# Exploring a minibinder's interface with a Panacea domain protein

The target is the antitoxin SocA-like Panacea domain-containing protein from Kosmotoga pacifica.

Target sequence: MVSNAIKNEELILNVLKLAGPITKTKLVKLLFLIDNEASAKINKKISSFAYVKYFYGPYPPELEDILSYLSAKGIIHYNENISCNGRRYYLISIDSPEYQKRGEMANIFSEKEEQIIRSIVNKYKDKSLEDILESVYALDSVEKATFGADIL

Starting minibinder, 64 residues: NNYDSVISEEDKKIIDEKIDKVKTIEEFLDFMYIFGAKKLSEKEQSKYYEAAVKRILKRRRENR

Computed backbone of the complex, before any changes:
């Protein structure tokens, strides 16, 4: 049986594999959209994340610990970048060549879960943040939630 | 009392004017990093972020 921690890690790694390097903000929105789609189509999230309304919309508080763990193990890179105005942001990418070559989503996810992951990532990976936010904020549960409220 | 919010009415007007003109979320975040981060509580920053998101998304719908 695959633990929740392992499944959450594998979800993140497969999103990064499919999307390539993305910002932390974009990763969060993809994870949210995947779990929202899974709730709609198969009546359960793929991850065990709780999503809460935070500074920039839906956010899973558990994410930072997982990203820190994967980075410490050399599986992903956190790459700090600076905007032209000095604001810091992070790019996240897979660092491990061994993991990049694995094609083993079927060992972790059902066919329906795999289809949802691939469908959402392919739909949004090359879209602007504004396009992604259009889908996120189209949800009443997101748009109407107060700061700190549980969303998903 | 209100020390976690030091924003003046003039500063509120400046932020509202920026929200009305901003074209991308990144542009708004850069503005808030320079202008607003030391003046606003996290809750206030979140409210202005949502206002900017909604204004940008409204503009995009109107331009389709």
């Amino acid at each position: 049986m695959v633990s929740n921690a392992i499944k959450n890690e594998e979800l993140i790694l497969n999103v990064l594999k499919l999307a390539g390097p993305i910002t932390k903000t974009k990763l969060v929105k993809l994870l949210f959209l995947i779990d929202n789609e899974a709730s709609a189509k198969i009546n359960k999230k793929i991850s065990s994340f709780a999503y809460v309304k935070y500074f920039y919309g839906p956010y899973p508080p558990e994410l930072e610990d997982i990203l820190s763990y994967l980075s410490a193990k050399g599986i992903i890179h956190y790459n700090e970048n600076i905007s032209c105005n000095g604001r810091r942001y992070y790019l996240i990418s897979i660092d491990s060549p061994e993991y990049q070559k694995r094609g083993e989503m079927a060992n972790i996810f059902s066919e329906k879960e795999e289809q949802i992951i691939r469908s959402i990532v392919n739909k949004y990976k090359d879209k602007s943040l504004e396009d992604i936010l259009e889908s996120v904020y189209a949800l009443d549960s997101v748009e109407k939630a107060t700061f700190g409220a549980d969303i998903l | 009392n209100n020390y976690d919010s030091v924003i003046s009415e003039e500063d509120k007007k400046i932020i509202d004017e920026k929200i009305d003109k901003v074209k991308t979320i990144e542009e708004f975040l850069d503005f808030m990093y320079i202008f607003g981060a030391k003046k606003l509580s996290e809750k206030e920053q979140s409210k202005y972020y949502e206002a900017a998101v909604k204004r940008i998304l409204k503009r995009r719908r109107e331009n389709r």

The site includes an aromatic loop (Tyr54, Phe55, Tyr56) beside Lys53, a polar stretch from Ser83 to Arg87, and a helical surface where Leu133 and Tyr137 lie among acidic residues. The binder meets it mainly with helices 2 and 3. All structures and binding effects here are computed predictions rather than experimental measurements.

Every mutation is in the binder. Each variant is built from and compared with the current lead, initially the starting design.

## The two contact helices and their flanks

Leu29→Met + Ser46→Ala + Arg60→Asn spans both helices. Leu29 rests against target Tyr56 and Arg87, Ser46 meets target Phe55 and Phe147, and Arg60 forms a salt bridge with target Asp131. With these mutations, engagement is predicted to be impaired. Met29 and Ala46 keep the same neighbors, but Asn60 makes no lasting contact, so the lost charge pair is the likeliest cause.

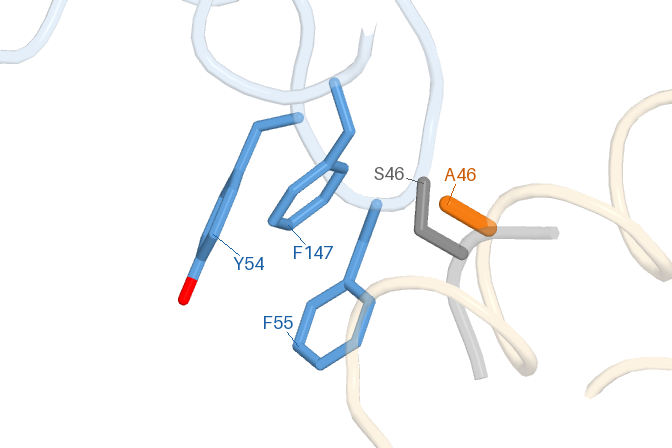
Ser46→Ala beside target Tyr54, Phe55 and Phe147, with the old side chain gray, the new one orange and target residues blue. Here and below, any dashes link polar atoms that lie close in one sampled model; only those that persist from model to model count as bonds in the text.

Asp16→Glu + Ile34→Leu alters a noncontacting residue in helix 1 and a helix 2 residue touching target Asn85. The computed effect on binding is about neutral, and the lead stays. Leu34 only grazes Asn85, while contacts gained and lost elsewhere may offset each other.

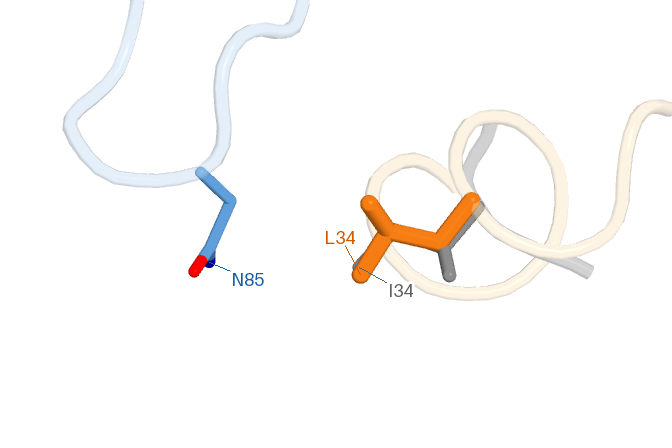
Ile34→Leu beside target Asn85.

Glu42→Met + Leu57→Glu + Arg60→Glu runs along helix 3, where the old residues meet target Phe55, Glu134 and Asp131, respectively. Compared with the current lead, it produces far looser predicted binding. No reliable bound arrangement emerges. Two new acids facing an acidic surface plausibly cause repulsion.

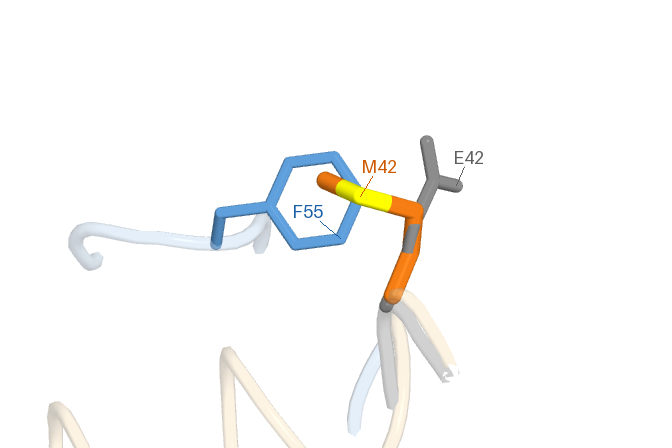
Glu42→Met near target Phe55, with the variant laid onto the earlier design's pose.

Ser5→Tyr + Thr24→Asp changes two loop residues: Ser5 has no stable partner, and Thr24 brushes target Glu130. The modelled interaction is undermined. Tyr5 remains uninvolved, while Asp24 puts a negative charge near Glu130, probably outweighing a new salt bridge from binder Glu26 to target Arg87.

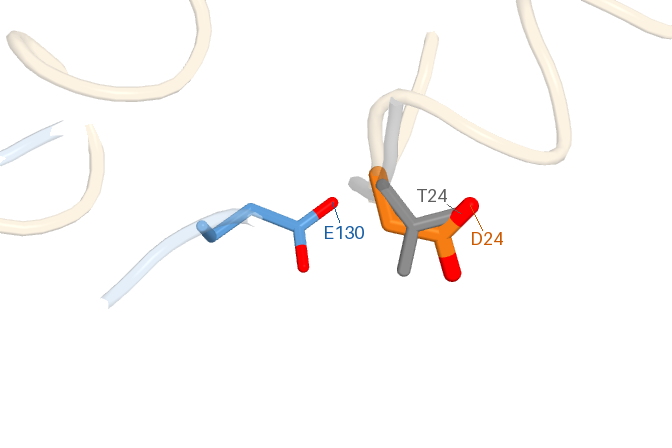
Thr24→Asp beside target Glu130.

## Around target Tyr137 and Glu143

Glu27→Asp + Lys54→Glu shortens a noncontacting acid in helix 2 and replaces the helix 3 lysine paired with target Glu143. This is predicted to be highly detrimental to binding. The binder cannot be placed with confidence, but turning a salt bridge into a like-charge pair is a reasonable explanation.

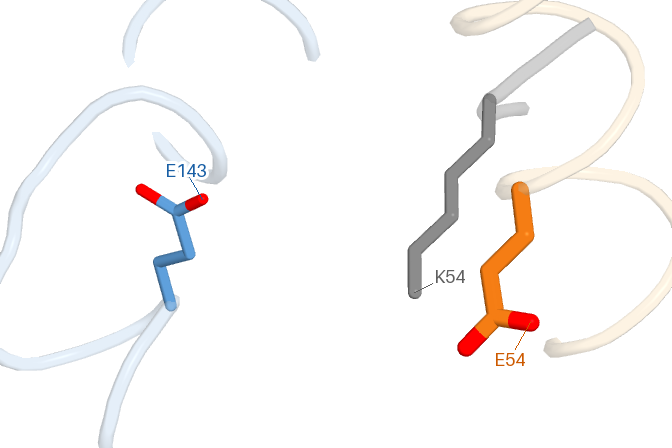
Lys54→Glu with target Glu143.

Lys54→Gln + Ile56→Leu neutralizes that same lysine and changes an isoleucine that skims target Glu130. The binding prediction is unfavorable. Gln54 scarcely reaches target Tyr137 and Glu143, and Leu56 has no lasting partner. Losing the salt bridge seems costly even without added repulsion.

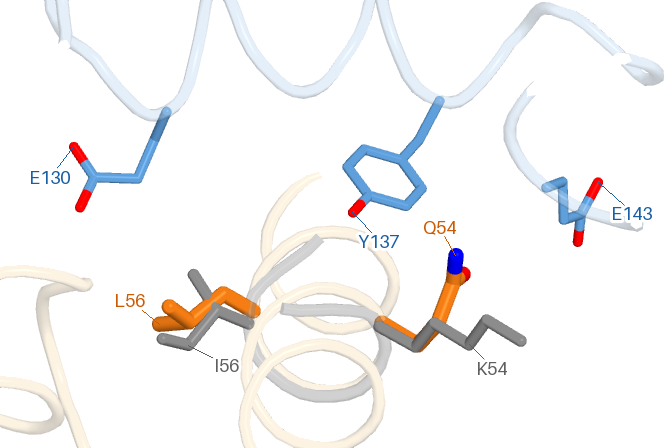
Lys54→Gln + Ile56→Leu with target Glu130, Tyr137 and Glu143.

Glu26→Asp + Glu50→Asp shortens two acids. Glu26, in helix 2, lightly touches target Ser83, Arg87 and Glu130; Glu50, in helix 3, pairs with target Lys53 and leans on Tyr137. Engagement is expected to be enhanced, and this variant becomes the current lead. Asp26 forms a salt bridge with Arg87, while Asp50 keeps both partners and adds a hydrogen bond to Tyr137. Shorter side chains may position the charges better, though either mutation could be responsible.

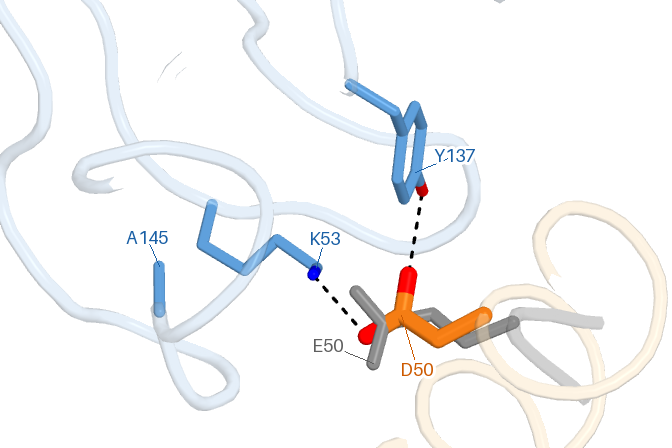
Glu50→Asp with target Lys53, Tyr137 and Ala145.

## Helix 2 and the following loop

Ile34→Leu + Lys38→Asp + Lys47→Asp revisits Ile34, now only grazing target Asn85, and reverses two noncontacting charges in the loop and helix 3. The predicted effect on binding is favorable, and all three are carried forward. Leu34 settles against Asn85, and binder Thr24 against target Glu130. Because Leu34 appeared earlier in a neutral variant, the charge changes or the altered background may matter, but the contacts do not settle this.

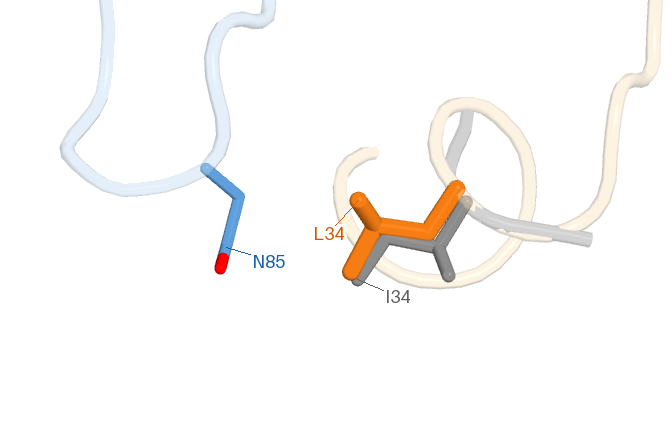
Ile34→Leu next to target Asn85.

Asp26→Asn + Leu34→Pro + Arg60→Val changes the residues meeting target Arg87, target Asn85 and the target's Asp131–Glu134 pair, respectively. It produces looser computed binding than the current lead. Asn26 and Val60 lose their salt bridges, and Pro34 loses its contact. Proline may also strain helix 2, so all three are plausible contributors.

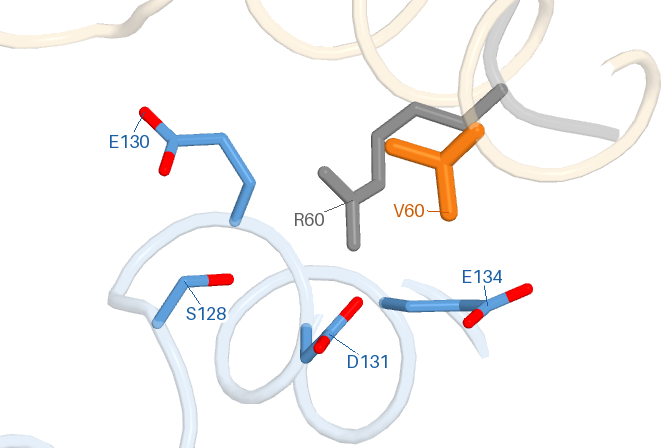
Arg60→Val with target Ser128, Glu130, Asp131 and Glu134.

Met32→Leu + Ser41→Thr involves a helix 2 residue and a loop residue, neither in stable contact with the target. The predicted interaction is essentially undisturbed, and the lead stays. Neither replacement gains a partner, which probably explains the tolerance.

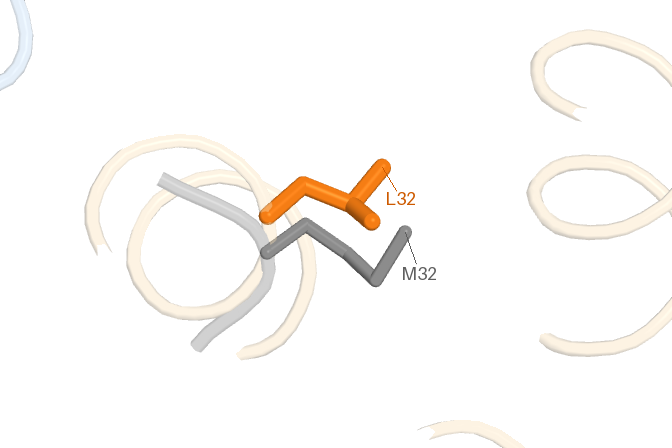
Met32→Leu, with no target residue close enough to draw.

## The target's aromatic loop and its neighbors

Leu29→Val + Tyr49→Ser shrinks two residues, one on each contact helix, that both lie against target Tyr56. The pair is predicted to benefit binding and becomes part of the current lead. Val29 keeps its contacts with target Tyr56 and Arg87. Ser49 touches target Phe55 and Tyr56 and hydrogen-bonds to the Tyr56 backbone. Binder Ile25 and Phe28 now reach Tyr56 too, and binder Glu42 trades its contact with Phe55 for a hydrogen bond to target Tyr54. Removing bulk apparently lets the target's loop nestle between the helices.

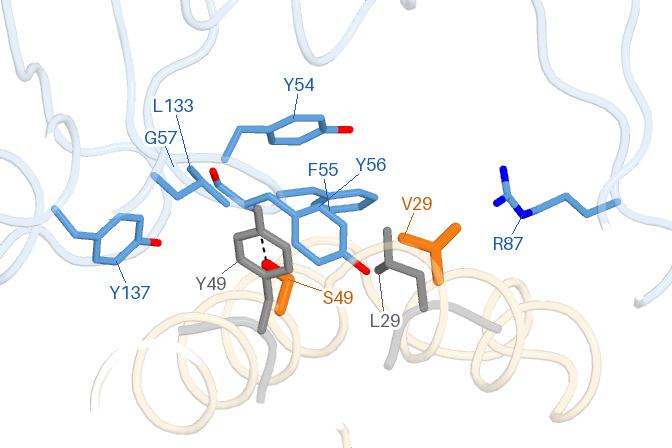
Tyr49→Ser + Leu29→Val with target residues including Tyr54, Phe55, Tyr56 and Arg87.

Asp30→Asn + Ser49→Lys replaces that serine and a helix 2 acid that pairs with target Arg87, hydrogen-bonds to Ser83 and touches Asn85. The binding prediction is strongly unfavorable. With no dependable model of the complex, the reasons are tentative: asparagine cannot form the salt bridge, and lysine may fit poorly against the aromatic loop.

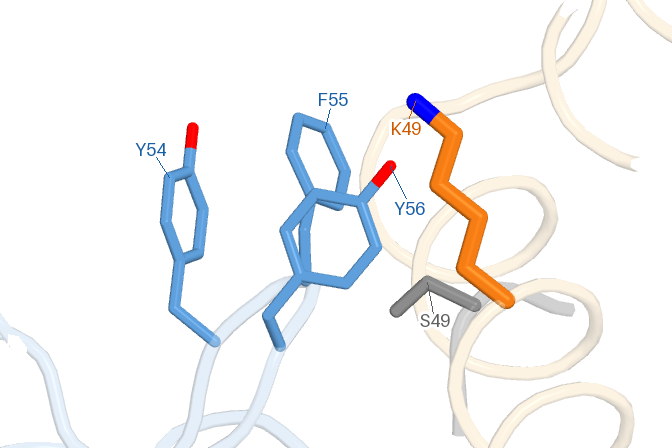
Ser49→Lys with target Tyr54, Phe55 and Tyr56.

Val29→Leu + Asp50→Glu restores two starting residues. Val29 touches target Tyr56 and Arg87, while Asp50 engages target Lys53 and Tyr137. If the binder takes on both, its engagement is expected to be greatly impaired. The longer residues keep those partners, but binder Phe28 loses target Tyr56 and binder Glu42 loses target Tyr54. Extra length may disturb the close fit nearby even when local contacts survive.

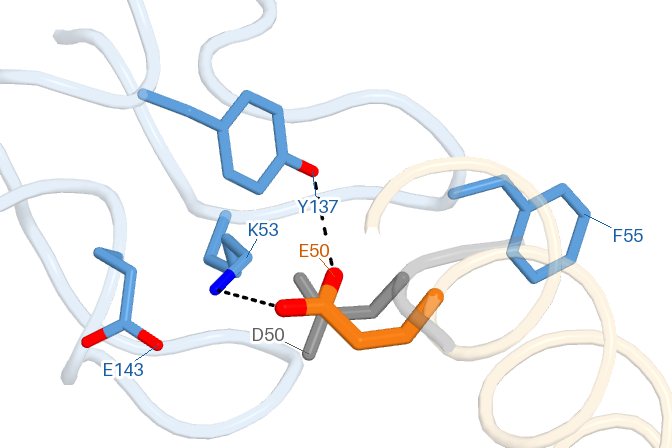
Asp50→Glu with target Lys53, Phe55, Tyr137 and Glu143.

Thr24→Lys + Ser49→Ile + Arg64→His changes a threonine skimming target Glu130, the serine bonded to target Tyr56, and the terminal arginine paired with target Glu134. The computed effect on binding is very unfavorable. Lys24 remains marginal, Ile49 retains only target Phe55, and His64 has no stable partner. Isoleucine's side chain cannot supply serine's hydrogen bond, and that loss probably compounds the missing salt bridge.

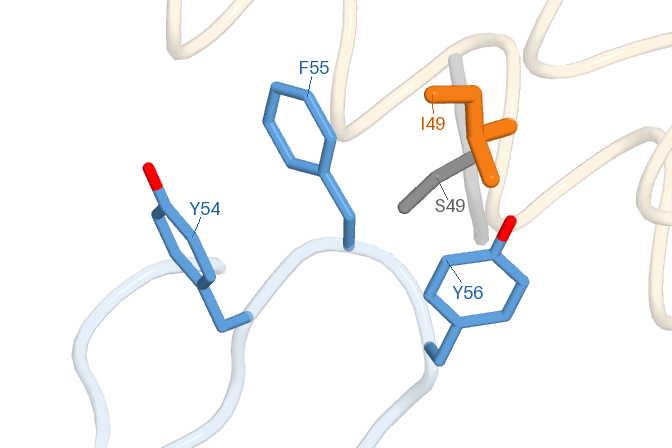
Ser49→Ile with target Tyr54, Phe55 and Tyr56.

## Along helix 3

Glu42→Leu + Asp50→Glu + Val53→Leu changes the hydrogen-bond partners of target Tyr54 and Tyr137, plus a valine nestled among target Tyr56, Leu133 and Tyr137. Against the current lead, it produces far looser predicted binding. Both hydrogen bonds disappear, although Glu50 still pairs with target Lys53 and Leu53 keeps its neighbors. Binder Phe28, Lys43 and Ser46 also lose contacts, suggesting that added bulk unsettles the fit.

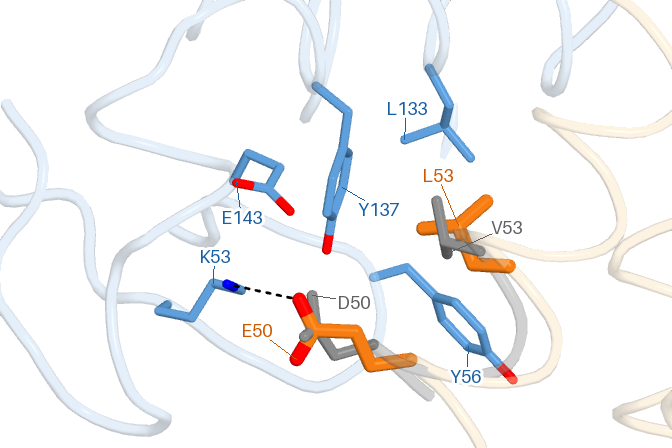
Val53→Leu + Asp50→Glu with target Lys53, Tyr56, Leu133, Tyr137 and Glu143.

Asp26→Glu + Lys54→Arg preserves both charges. Asp26 now only brushes target Arg87 and Glu130, while Lys54 rests on target Tyr137 and holds Glu143 through a salt bridge and a backbone hydrogen bond. The modelled interaction is undermined. Glu26 stays marginal and Arg54 keeps those interactions, so their own contacts do not explain the result. Binder Phe28 and Ser49 each lose an interaction with target Tyr56, hinting at an indirect shift.

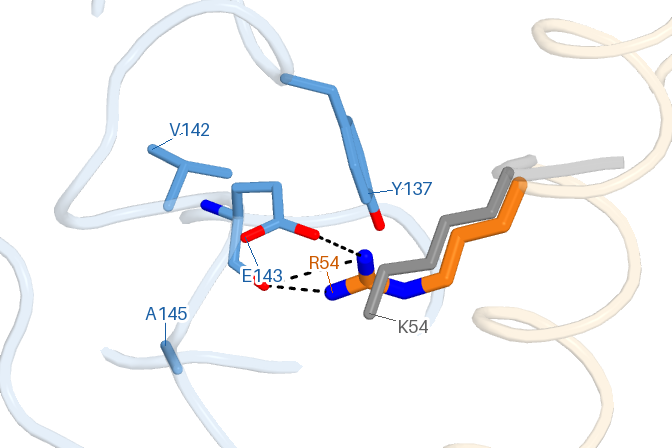
Lys54→Arg with target Tyr137, Val142, Glu143 and Ala145.

## The whole interface

The best design carries Glu26→Asp + Leu29→Val + Ile34→Leu + Lys38→Asp + Lys47→Asp + Tyr49→Ser + Glu50→Asp. It is predicted to bind far better than the starting design, with a confidently modelled interface.

Final sequence: NNYDSVISEEDKKIIDEKIDKVKTIDEFVDFMYLFGADKLSEKEQSDYSDAAVKRILKRRRENR

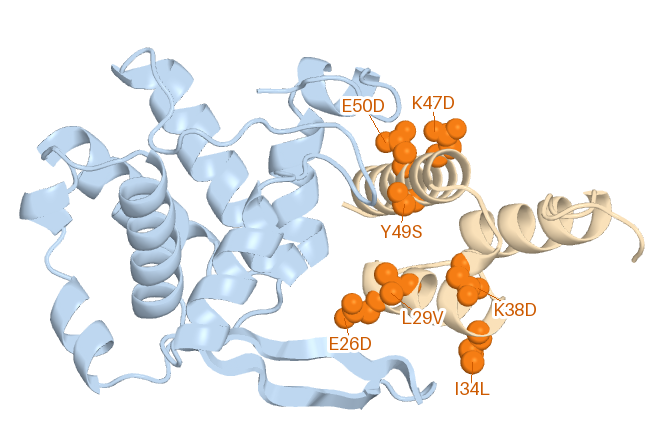
The final complex, with the target pale blue, the binder pale orange and side chains that differ from the start as orange spheres.

The predictions favor compact binder side chains at the center: Val29 and Val53 for hydrophobic packing, Ser49 for the backbone of target Tyr56, and Asp50 for target Lys53 and Tyr137. Binder Ile25 and Phe28 complete the packing around Tyr56, while binder Glu42 and Ser46 hydrogen-bond to target Tyr54.

Around this center, they favor complementary charges: binder Asp30 against target Arg87, binder Lys54 against target Glu143, and binder Arg60 and Arg64 against the target's Asp131–Glu134 patch. Since every variant combines mutations, these individual preferences remain inferences. The predictions argue against acids at binder positions 24, 54, 57 and 60, proline within helix 2, removal of the salt bridges, and extra bulk at positions 29, 49, 50 and 53.